# Editing a minibinder against a Mesorhizobium branching enzyme

A surface that mixes nonpolar side chains with acidic and basic ones poses a chemical problem: covering it also strips water from its charges, which then need new partners. Here a 94-residue helical minibinder meets such a patch of strands and loops on the 1,4-alpha-glucan branching enzyme of an unclassified Mesorhizobium. All structures and outcomes below are predictions from a structural model, plausible but untested by experiment.

Target sequence, possibly a single domain: MSEAMTTSNHEVIRAWIEAREGRPAVVAAPGKAATLRVDFGASDEDLTPVEWEDFFKVLDDNNLAFVHQDMTPEGSISHFNKFVPRE

Starting binder: SVLEIYINVFKQLRKVKSKEELRKVLEKNIKELEEIAKKRKLDEAEQLLKNWLEFELETIDLIKPEEIVDDFLNFVRNYPETLEIRKELKKIVQ

Backbone model:
Amino acid sequence: MSEAMTTSNHEVIRAWIEAREGRPAVVAAPGKAATLRVDFGASDEDLTPVEWEDFFKVLDDNNLAFVHQDMTPEGSISHFNKFVPRE
Amino acid sequence: SVLEIYINVFKQLRKVKSKEELRKVLEKNIKELEEIAKKRKLDEAEQLLKNWLEFELETIDLIKPEEIVDDFLNFVRNYPETLEIRKELKKIVQ
């Protein structure tokens, strides 16, 4: 089952990311708000690691939800995720 | 080739201006990969792309169509399976 789920619950988000050996990060541009990223170690973006407290502050301050797929249709662990506006 | 499939998806996504157009691009490319899969096993990068297209289609109401190209490039930049494709796409996007 490859159904995407959406949550703003910090504990669920952190558990999902840590179970996949991911780390909280941001991409920042001058004059723009930080963009949330999950870093799984394969990215070639300039990711800036952040603490979980800062990650979730950005999430809440920007009214974001976390969309995540837990398993691929083939039954493997999925890393697919994105951040979307709540509601 | 798998590279050609990724490049064609990228080019189609660059032209998208609406959710309706995005849905059509996603559905078309999923179907093309399904047709290939009837003839042979998809390789890892082909299967990953199909799964990504399905994920975007499932969540299409949650995304802004104008952001889809950035989403595709972020997808390609984050998986070992797309390493060769990533290198070639950088030459085109530059």

Target residues are always labelled as such; all others belong to the binder. Each design is compared with the parent, the best binder up to that point, and its edits are carried forward only if it becomes the new parent.

## Helix 3 and the target's strands

At the start, helix 3 lies across the target's strands, with F55 touching target A4, V67, Q69, F80, N81 and K82. L48, N51, W52, F75 and Y79 also gather around target F80.

Design 1 makes the edits E54K and I60A and is predicted to bind better, becoming the parent. E54 only grazes target P73, and neither new residue holds a lasting contact, so the contacts leave the gain unexplained. Replacing an acid with lysine may suit the acidic residues of the nearby target loop.

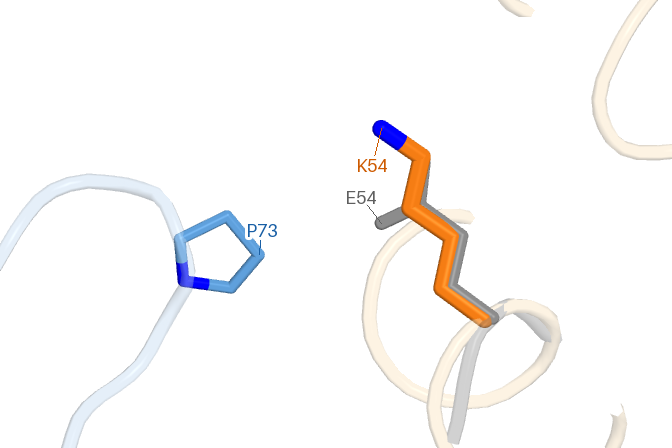
E54K near target P73, with the old side chain in gray, the new one in orange and the target's residues in blue. Here and below, any dashes link polar atoms that lie close in one sampled model; some don't hold up in repeat predictions, and the text doesn't count them.

Design 2 combines L48I, F55H and N78I, which together are expected to reduce affinity sharply. The model finds no reliable placement for this binder. In the parent, L48 rests against target F80, N78 hydrogen-bonds to target S43, and F55 spans the strands. The smaller, more polar histidine probably fills that largely nonpolar space poorly.

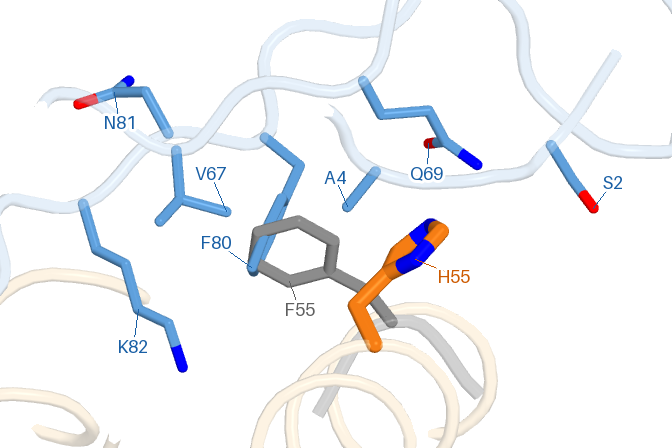
F55H among target A4, V67, Q69, F80, N81 and K82.

With L48Q, E56F and P80L, design 3 is predicted to bind about as well as the parent, which stays. Q48 only brushes target F80, and L80 gives up the proline's contact with target A42. F56 leans on target K82 in place of a salt bridge, and T59 loses its hydrogen bond to that lysine. E67 and D71 now pair with it instead, which may offset these losses.

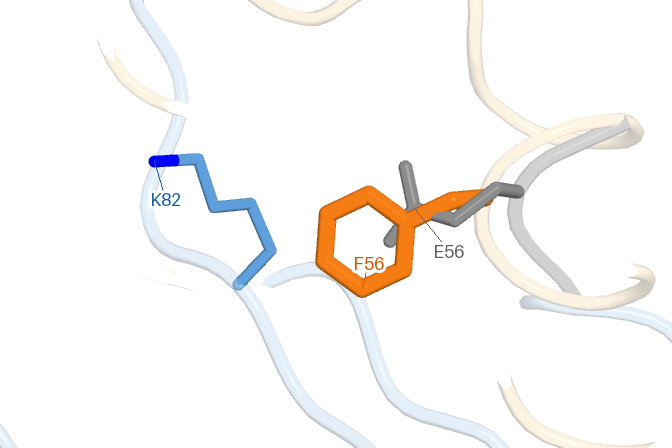
E56F beside target K82.

Design 4, carrying L48F, N51P and F55M, is predicted to bind far worse. The binder shifts: F48 leaves target F80, and both Q47 and position 51 lose their hydrogen bonds to target E74. M55 still reaches target A4, Q69 and F80, but not target V67, N81 or K82. A flexible methionine seems an incomplete substitute for the flat ring, and proline may also distort helix 3.

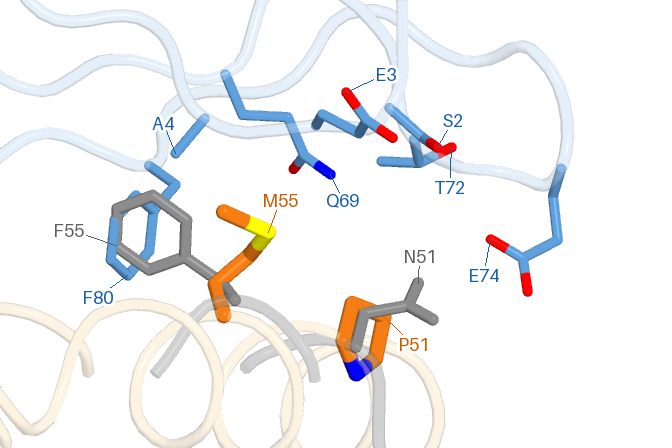
F55M and N51P with target A4, Q69, T72, E74 and F80.

Q47Y, F55A and R77N make up design 5, for which a large loss of affinity is expected. No dependable binding mode emerges. The edits remove the glutamine that bonds to target E74, the ring that covers the strands, and the arginine that forms salt bridges with target D44 and E45. All three replacements of F55 thus accompany steep predicted losses, suggesting that the ring is an anchor, although it is never changed alone.

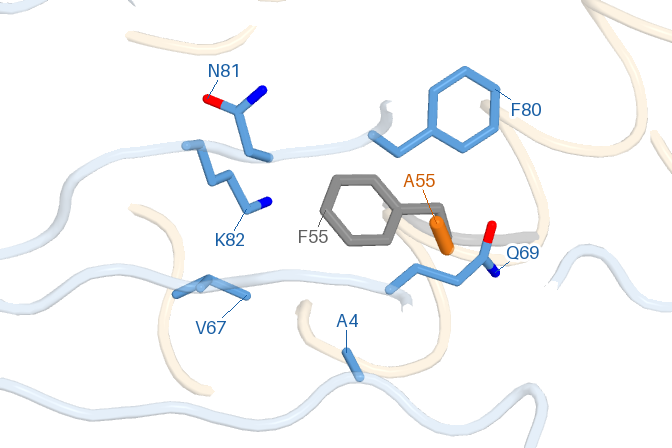
F55A, laid onto the parent's pose, with target A4, V67, Q69, F80, N81 and K82.

Design 6 introduces Q47N, N51T and Y79S and is predicted to bind much worse. The shorter N47 no longer reaches target E74. T51 lies against target T72 and F80 but also lacks a hydrogen bond to target E74, while S79 exchanges the tyrosine's contact with target F80 for a faint one with target A42. A new salt bridge from D71 to target K82 apparently cannot make up for this.

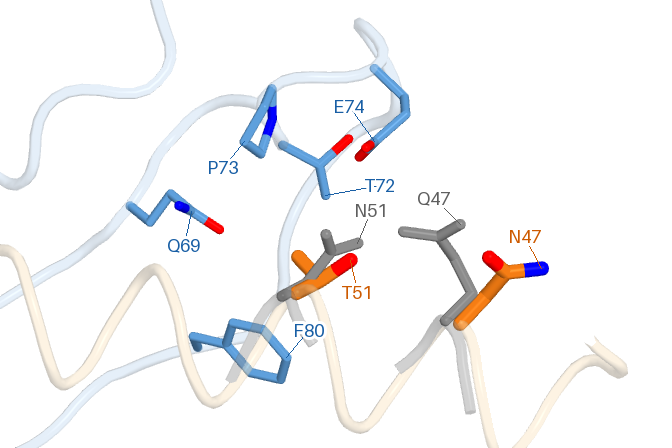
N51T and Q47N with target Q69, T72, P73, E74 and F80.

## The rim and the acidic loops

In design 7, L62Y and R86D are expected to reduce affinity greatly. Tyrosine touches target V84 as leucine does, but neighbouring I63 loses target K82. R86 offers a hydrogen bond to the backbone of target A42 and a salt bridge to target D44; aspartate makes neither and may be repelled by this acidic loop. R77 also loses its backbone hydrogen bond to target D44.

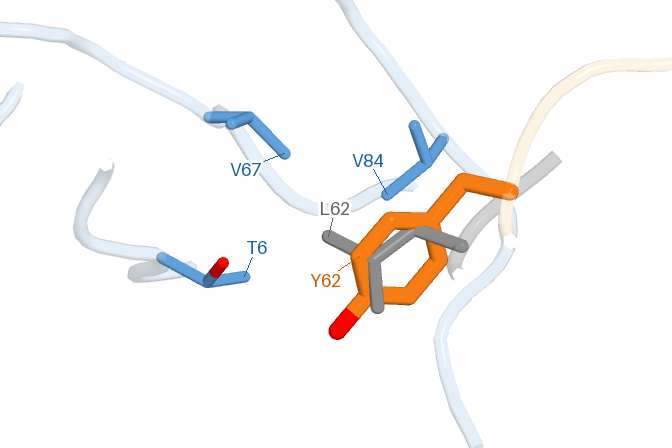
L62Y with target T6, V67 and V84.

Design 8 pairs E58L with Y79L and is predicted to bind worse. Leucine at 58 removes a like-charge encounter with target E3, but also the hydrogen bond to the backbone of target A4. L79 fails to hold target F80, and L48 slips off that ring too. Nonpolar character alone seems insufficient at these positions.

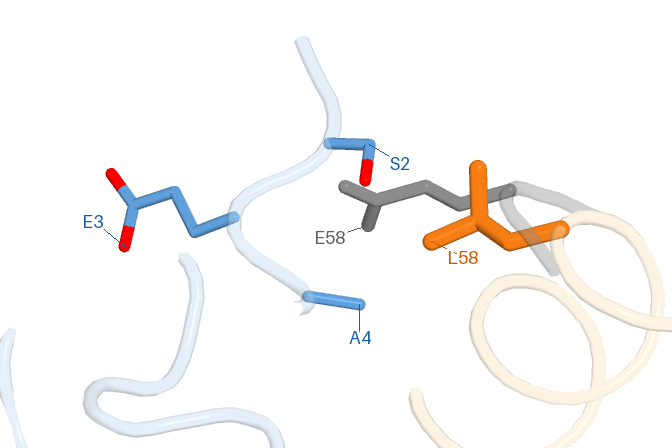
L58, from the edit E58L, near target S2, E3 and A4.

Design 9 has N51S, E56Q and R86M; it is predicted to bind far worse. S51 keeps target F80 but loses target P73 and E74. Q56 turns the salt bridge with target K82 into a hydrogen bond, and M86 merely skims target D44. Giving up two charge pairs at once is a plausible cause.

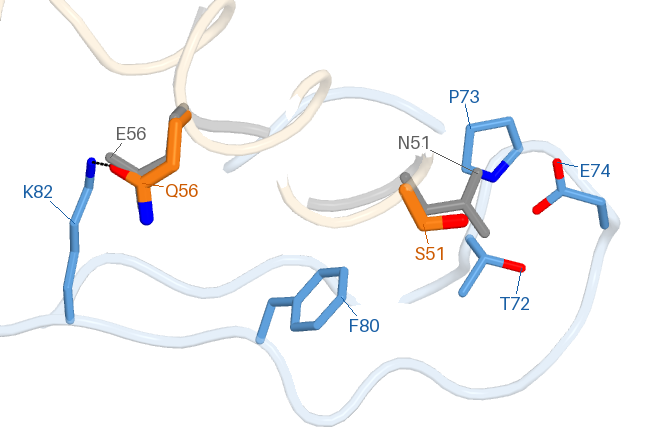
N51S and E56Q with target T72, P73, E74, F80 and K82.

L62Y returns in design 10 alongside F75W and R86N, and affinity is expected to fall steeply. Y62 and W75 keep their predecessors' partners, target V84 and F80, while N86 hydrogen-bonds to target D44 in place of the salt bridge. I63 again loses target K82, and N74 loses a hydrogen bond to target R37. The larger rings may displace their neighbours, but both designs with Y62 also alter R86, so the effects cannot be separated.

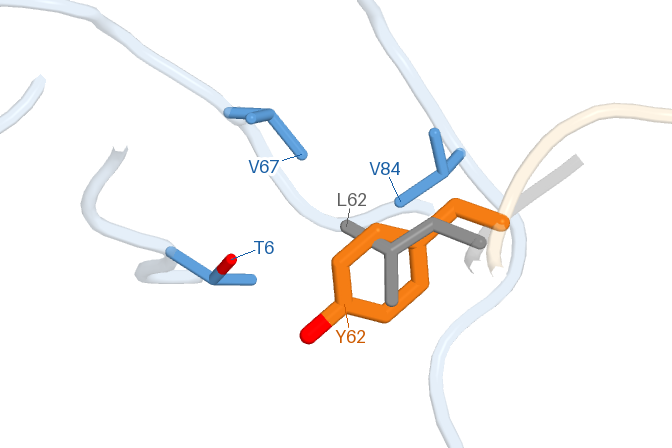
L62Y beside target T6, V67 and V84.

Design 11, with L3R, N51D and R86H, is predicted to bind better and becomes the parent. The contacts offer little explanation. Position 3 stays away from the target, D51 keeps target F80 but sits near the like charge of target E74, and H86 only grazes target E45. R77 gains target L47 while loosening its hold on target D44, and K90 gains a salt bridge to target E45. Neither R86 nor the hydrogen bond from N51 therefore appears indispensable, despite the earlier results.

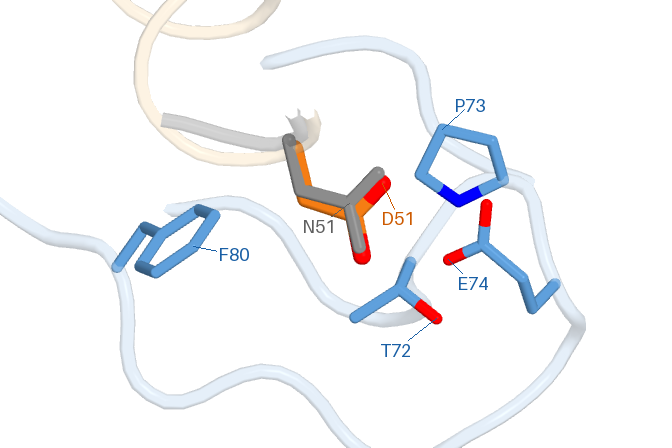
N51D with target T72, P73, E74 and F80.

## Helix 4 and its neighbours

The edits of design 12 are K19L, E67Q and N74D. They are expected to enhance affinity, and this becomes the parent. D74 converts the asparagine's hydrogen bond with target R37 into a salt bridge. Q67 donates a hydrogen bond to the backbone of target F83, where glutamate has no lasting contact, and D70 gains a backbone-mediated bond to target R37. Position 19 remains off the interface, so the new polar contacts are the likelier source of the gain.

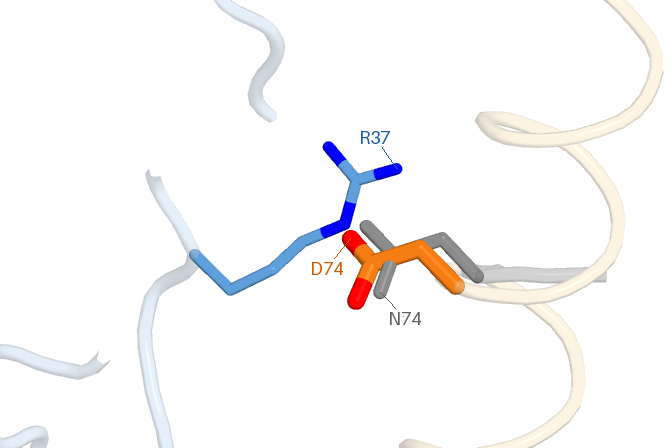
N74D beside target R37.

Design 13 tries D74L, Y79N and K90E and is predicted to bind worse. L74 still lies along target R37 but cannot pair with its charge. N79 loses target F80, and reversing the charge at 90 breaks a salt bridge with target D46. Any of these could contribute; serine, leucine and asparagine at 79 all forfeit the tyrosine's contact.

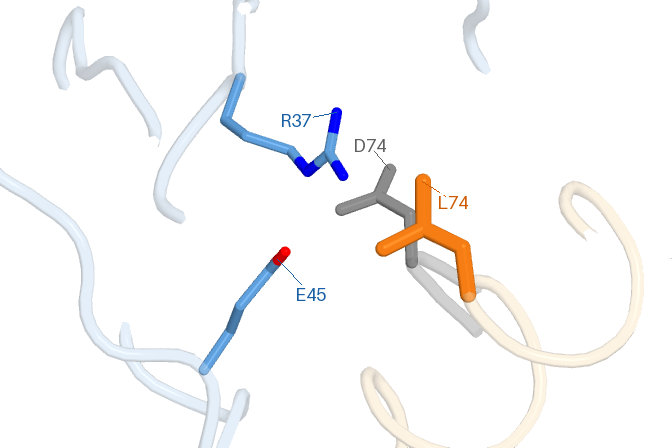
D74L with target R37 and E45.

For design 14, with D70N, N78R and L83F, the prediction is reduced affinity. N70 loses the hydrogen bond to target R37, R78 touches target F40 as asparagine does, and F83 meets target S43 where leucine meets target A42. Less negative charge near target R37, or extra bulk beside the loop, may be responsible, though the contacts do not settle this.

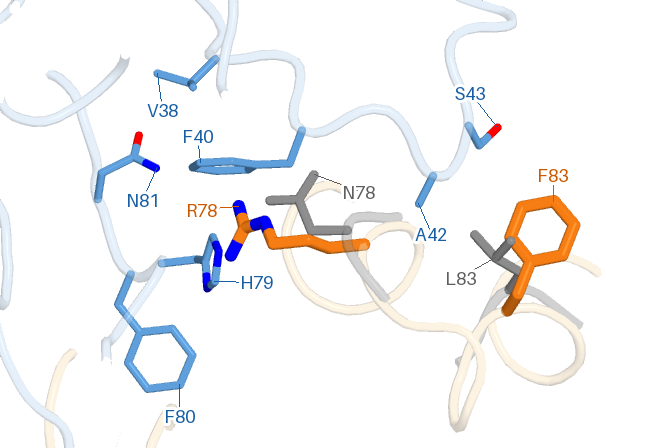
N78R and L83F with target V38, F40, A42 and S43.

Design 15 carries S18T and L83G and is expected to leave affinity essentially unchanged, so the parent stays. Position 18 is off the interface. Glycine gives up the contact with target A42, but R77 takes it over and forms a salt bridge with target D44. The leucine seems dispensable when another side chain can cover this loop.

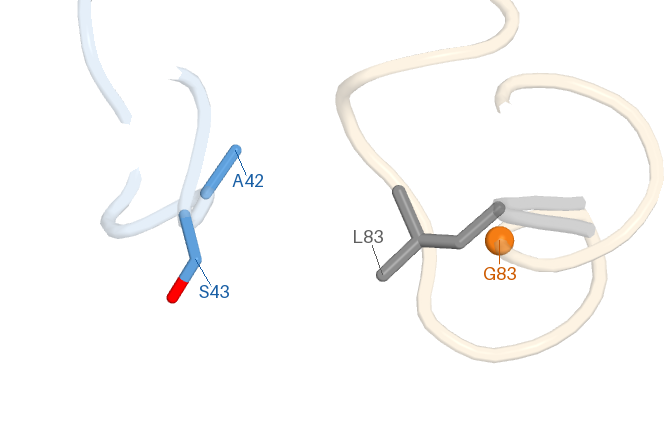
L83G near target A42 and S43.

With L48H and E56M, design 16 is predicted to bind worse. H48 touches target F80 more firmly than leucine does, while M56 lies against target K82 without the salt bridge. The lost charge pair is a likely cost. Design 3 tolerates the same loss, perhaps because other acids take over there; no such replacement appears here or in design 9.

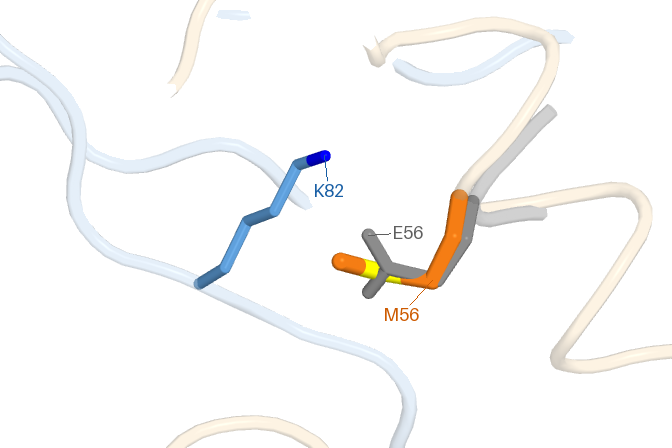
E56M beside target K82.

D71S and F75L, in design 17, are expected to reduce affinity. Serine abandons a salt bridge with target R37, and leucine scarcely reaches target F80. Q67, D70 and N78 also lose their contacts with target F83, R37 and F40, respectively, which suggests that the smaller side chains loosen helix 4 as a whole.

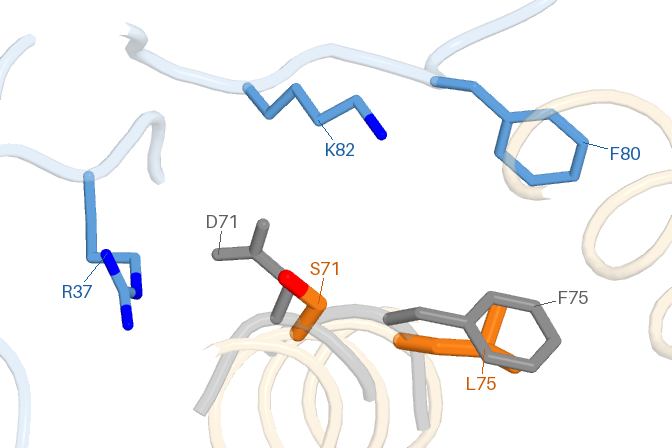
F75L and D71S with target R37, F80 and K82.

Design 18 makes the edits D74Q and N78D and is predicted to bind worse. Q74 gains hydrogen bonds to the side chain and backbone of target N81 but loses the salt bridge with target R37. D78 retains only light contact with target F40 and A42, and K90 loses target D46. As in design 13, a neutral residue at 74 seems a poorer partner for the arginine.

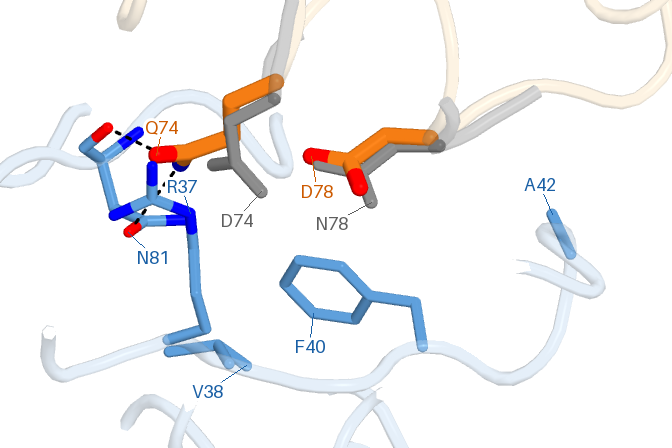
D74Q and N78D with target R37, F40, A42 and N81.

Design 19 combines I63Q, D70W and D71W. Little change in affinity is expected, and the parent is kept. Both aspartates' polar bonds to target R37 disappear, as does the bond from Q67 to target F83. In exchange, W71 spreads over target R37, K82 and F83, and Q63 adds a hydrogen bond to target K82. A broad ring may repay the lost salt bridge in a way that serine cannot.

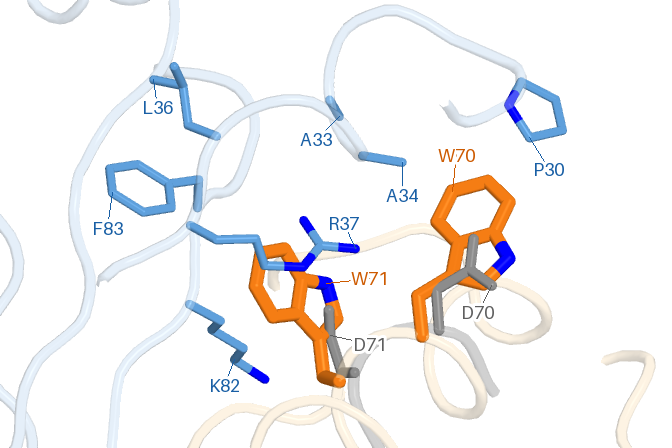
D71W and D70W with target A33, A34, L36, R37, K82 and F83.

## The whole interface

Design 12 is the best overall. It accumulates E54K, I60A, L3R, N51D, R86H, K19L, E67Q and N74D, has a confidently modelled interface, and is predicted to bind far better than the starting binder.

Final binder: SVREIYINVFKQLRKVKSLEELRKVLEKNIKELEEIAKKRKLDEAEQLLKDWLKFELETADLIKPEQIVDDFLDFVRNYPETLEIHKELKKIVQ

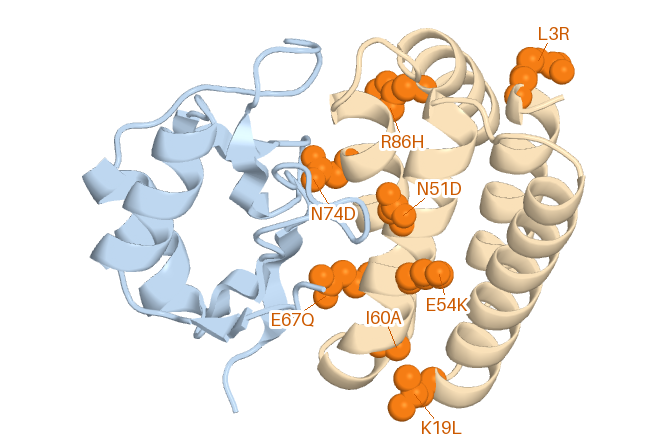
The final complex, with the target in pale blue, the binder in pale orange and the side chains that differ from the start as orange spheres.

Because every design changes several residues, the preferences of single positions are inferences. The predictions favor an aromatic core, with F55 spanning the strands and W52, F75 and Y79 surrounding target F80. Around it they favor complementary charges: aspartate at 74 for target R37, an acid at 56 or nearby for target K82, and lysine at 90 for the acidic loop around target D46. Position 71 accepts aspartate or, in one combination, tryptophan. Hydrogen bonds from Q47 to target E74, E58 to the backbone of target A4, and Q67 to the backbone of target F83 complete the rim.

The predictions disfavor shrinking the aromatic residues at 55, 75 or 79 and removing a charge pair without a compensating contact. Proline, threonine and serine at 51, tyrosine at 62, and aspartate, methionine and asparagine at 86 occur only in designs predicted to bind far worse, whereas D51, L62 and H86 belong to the favored combination.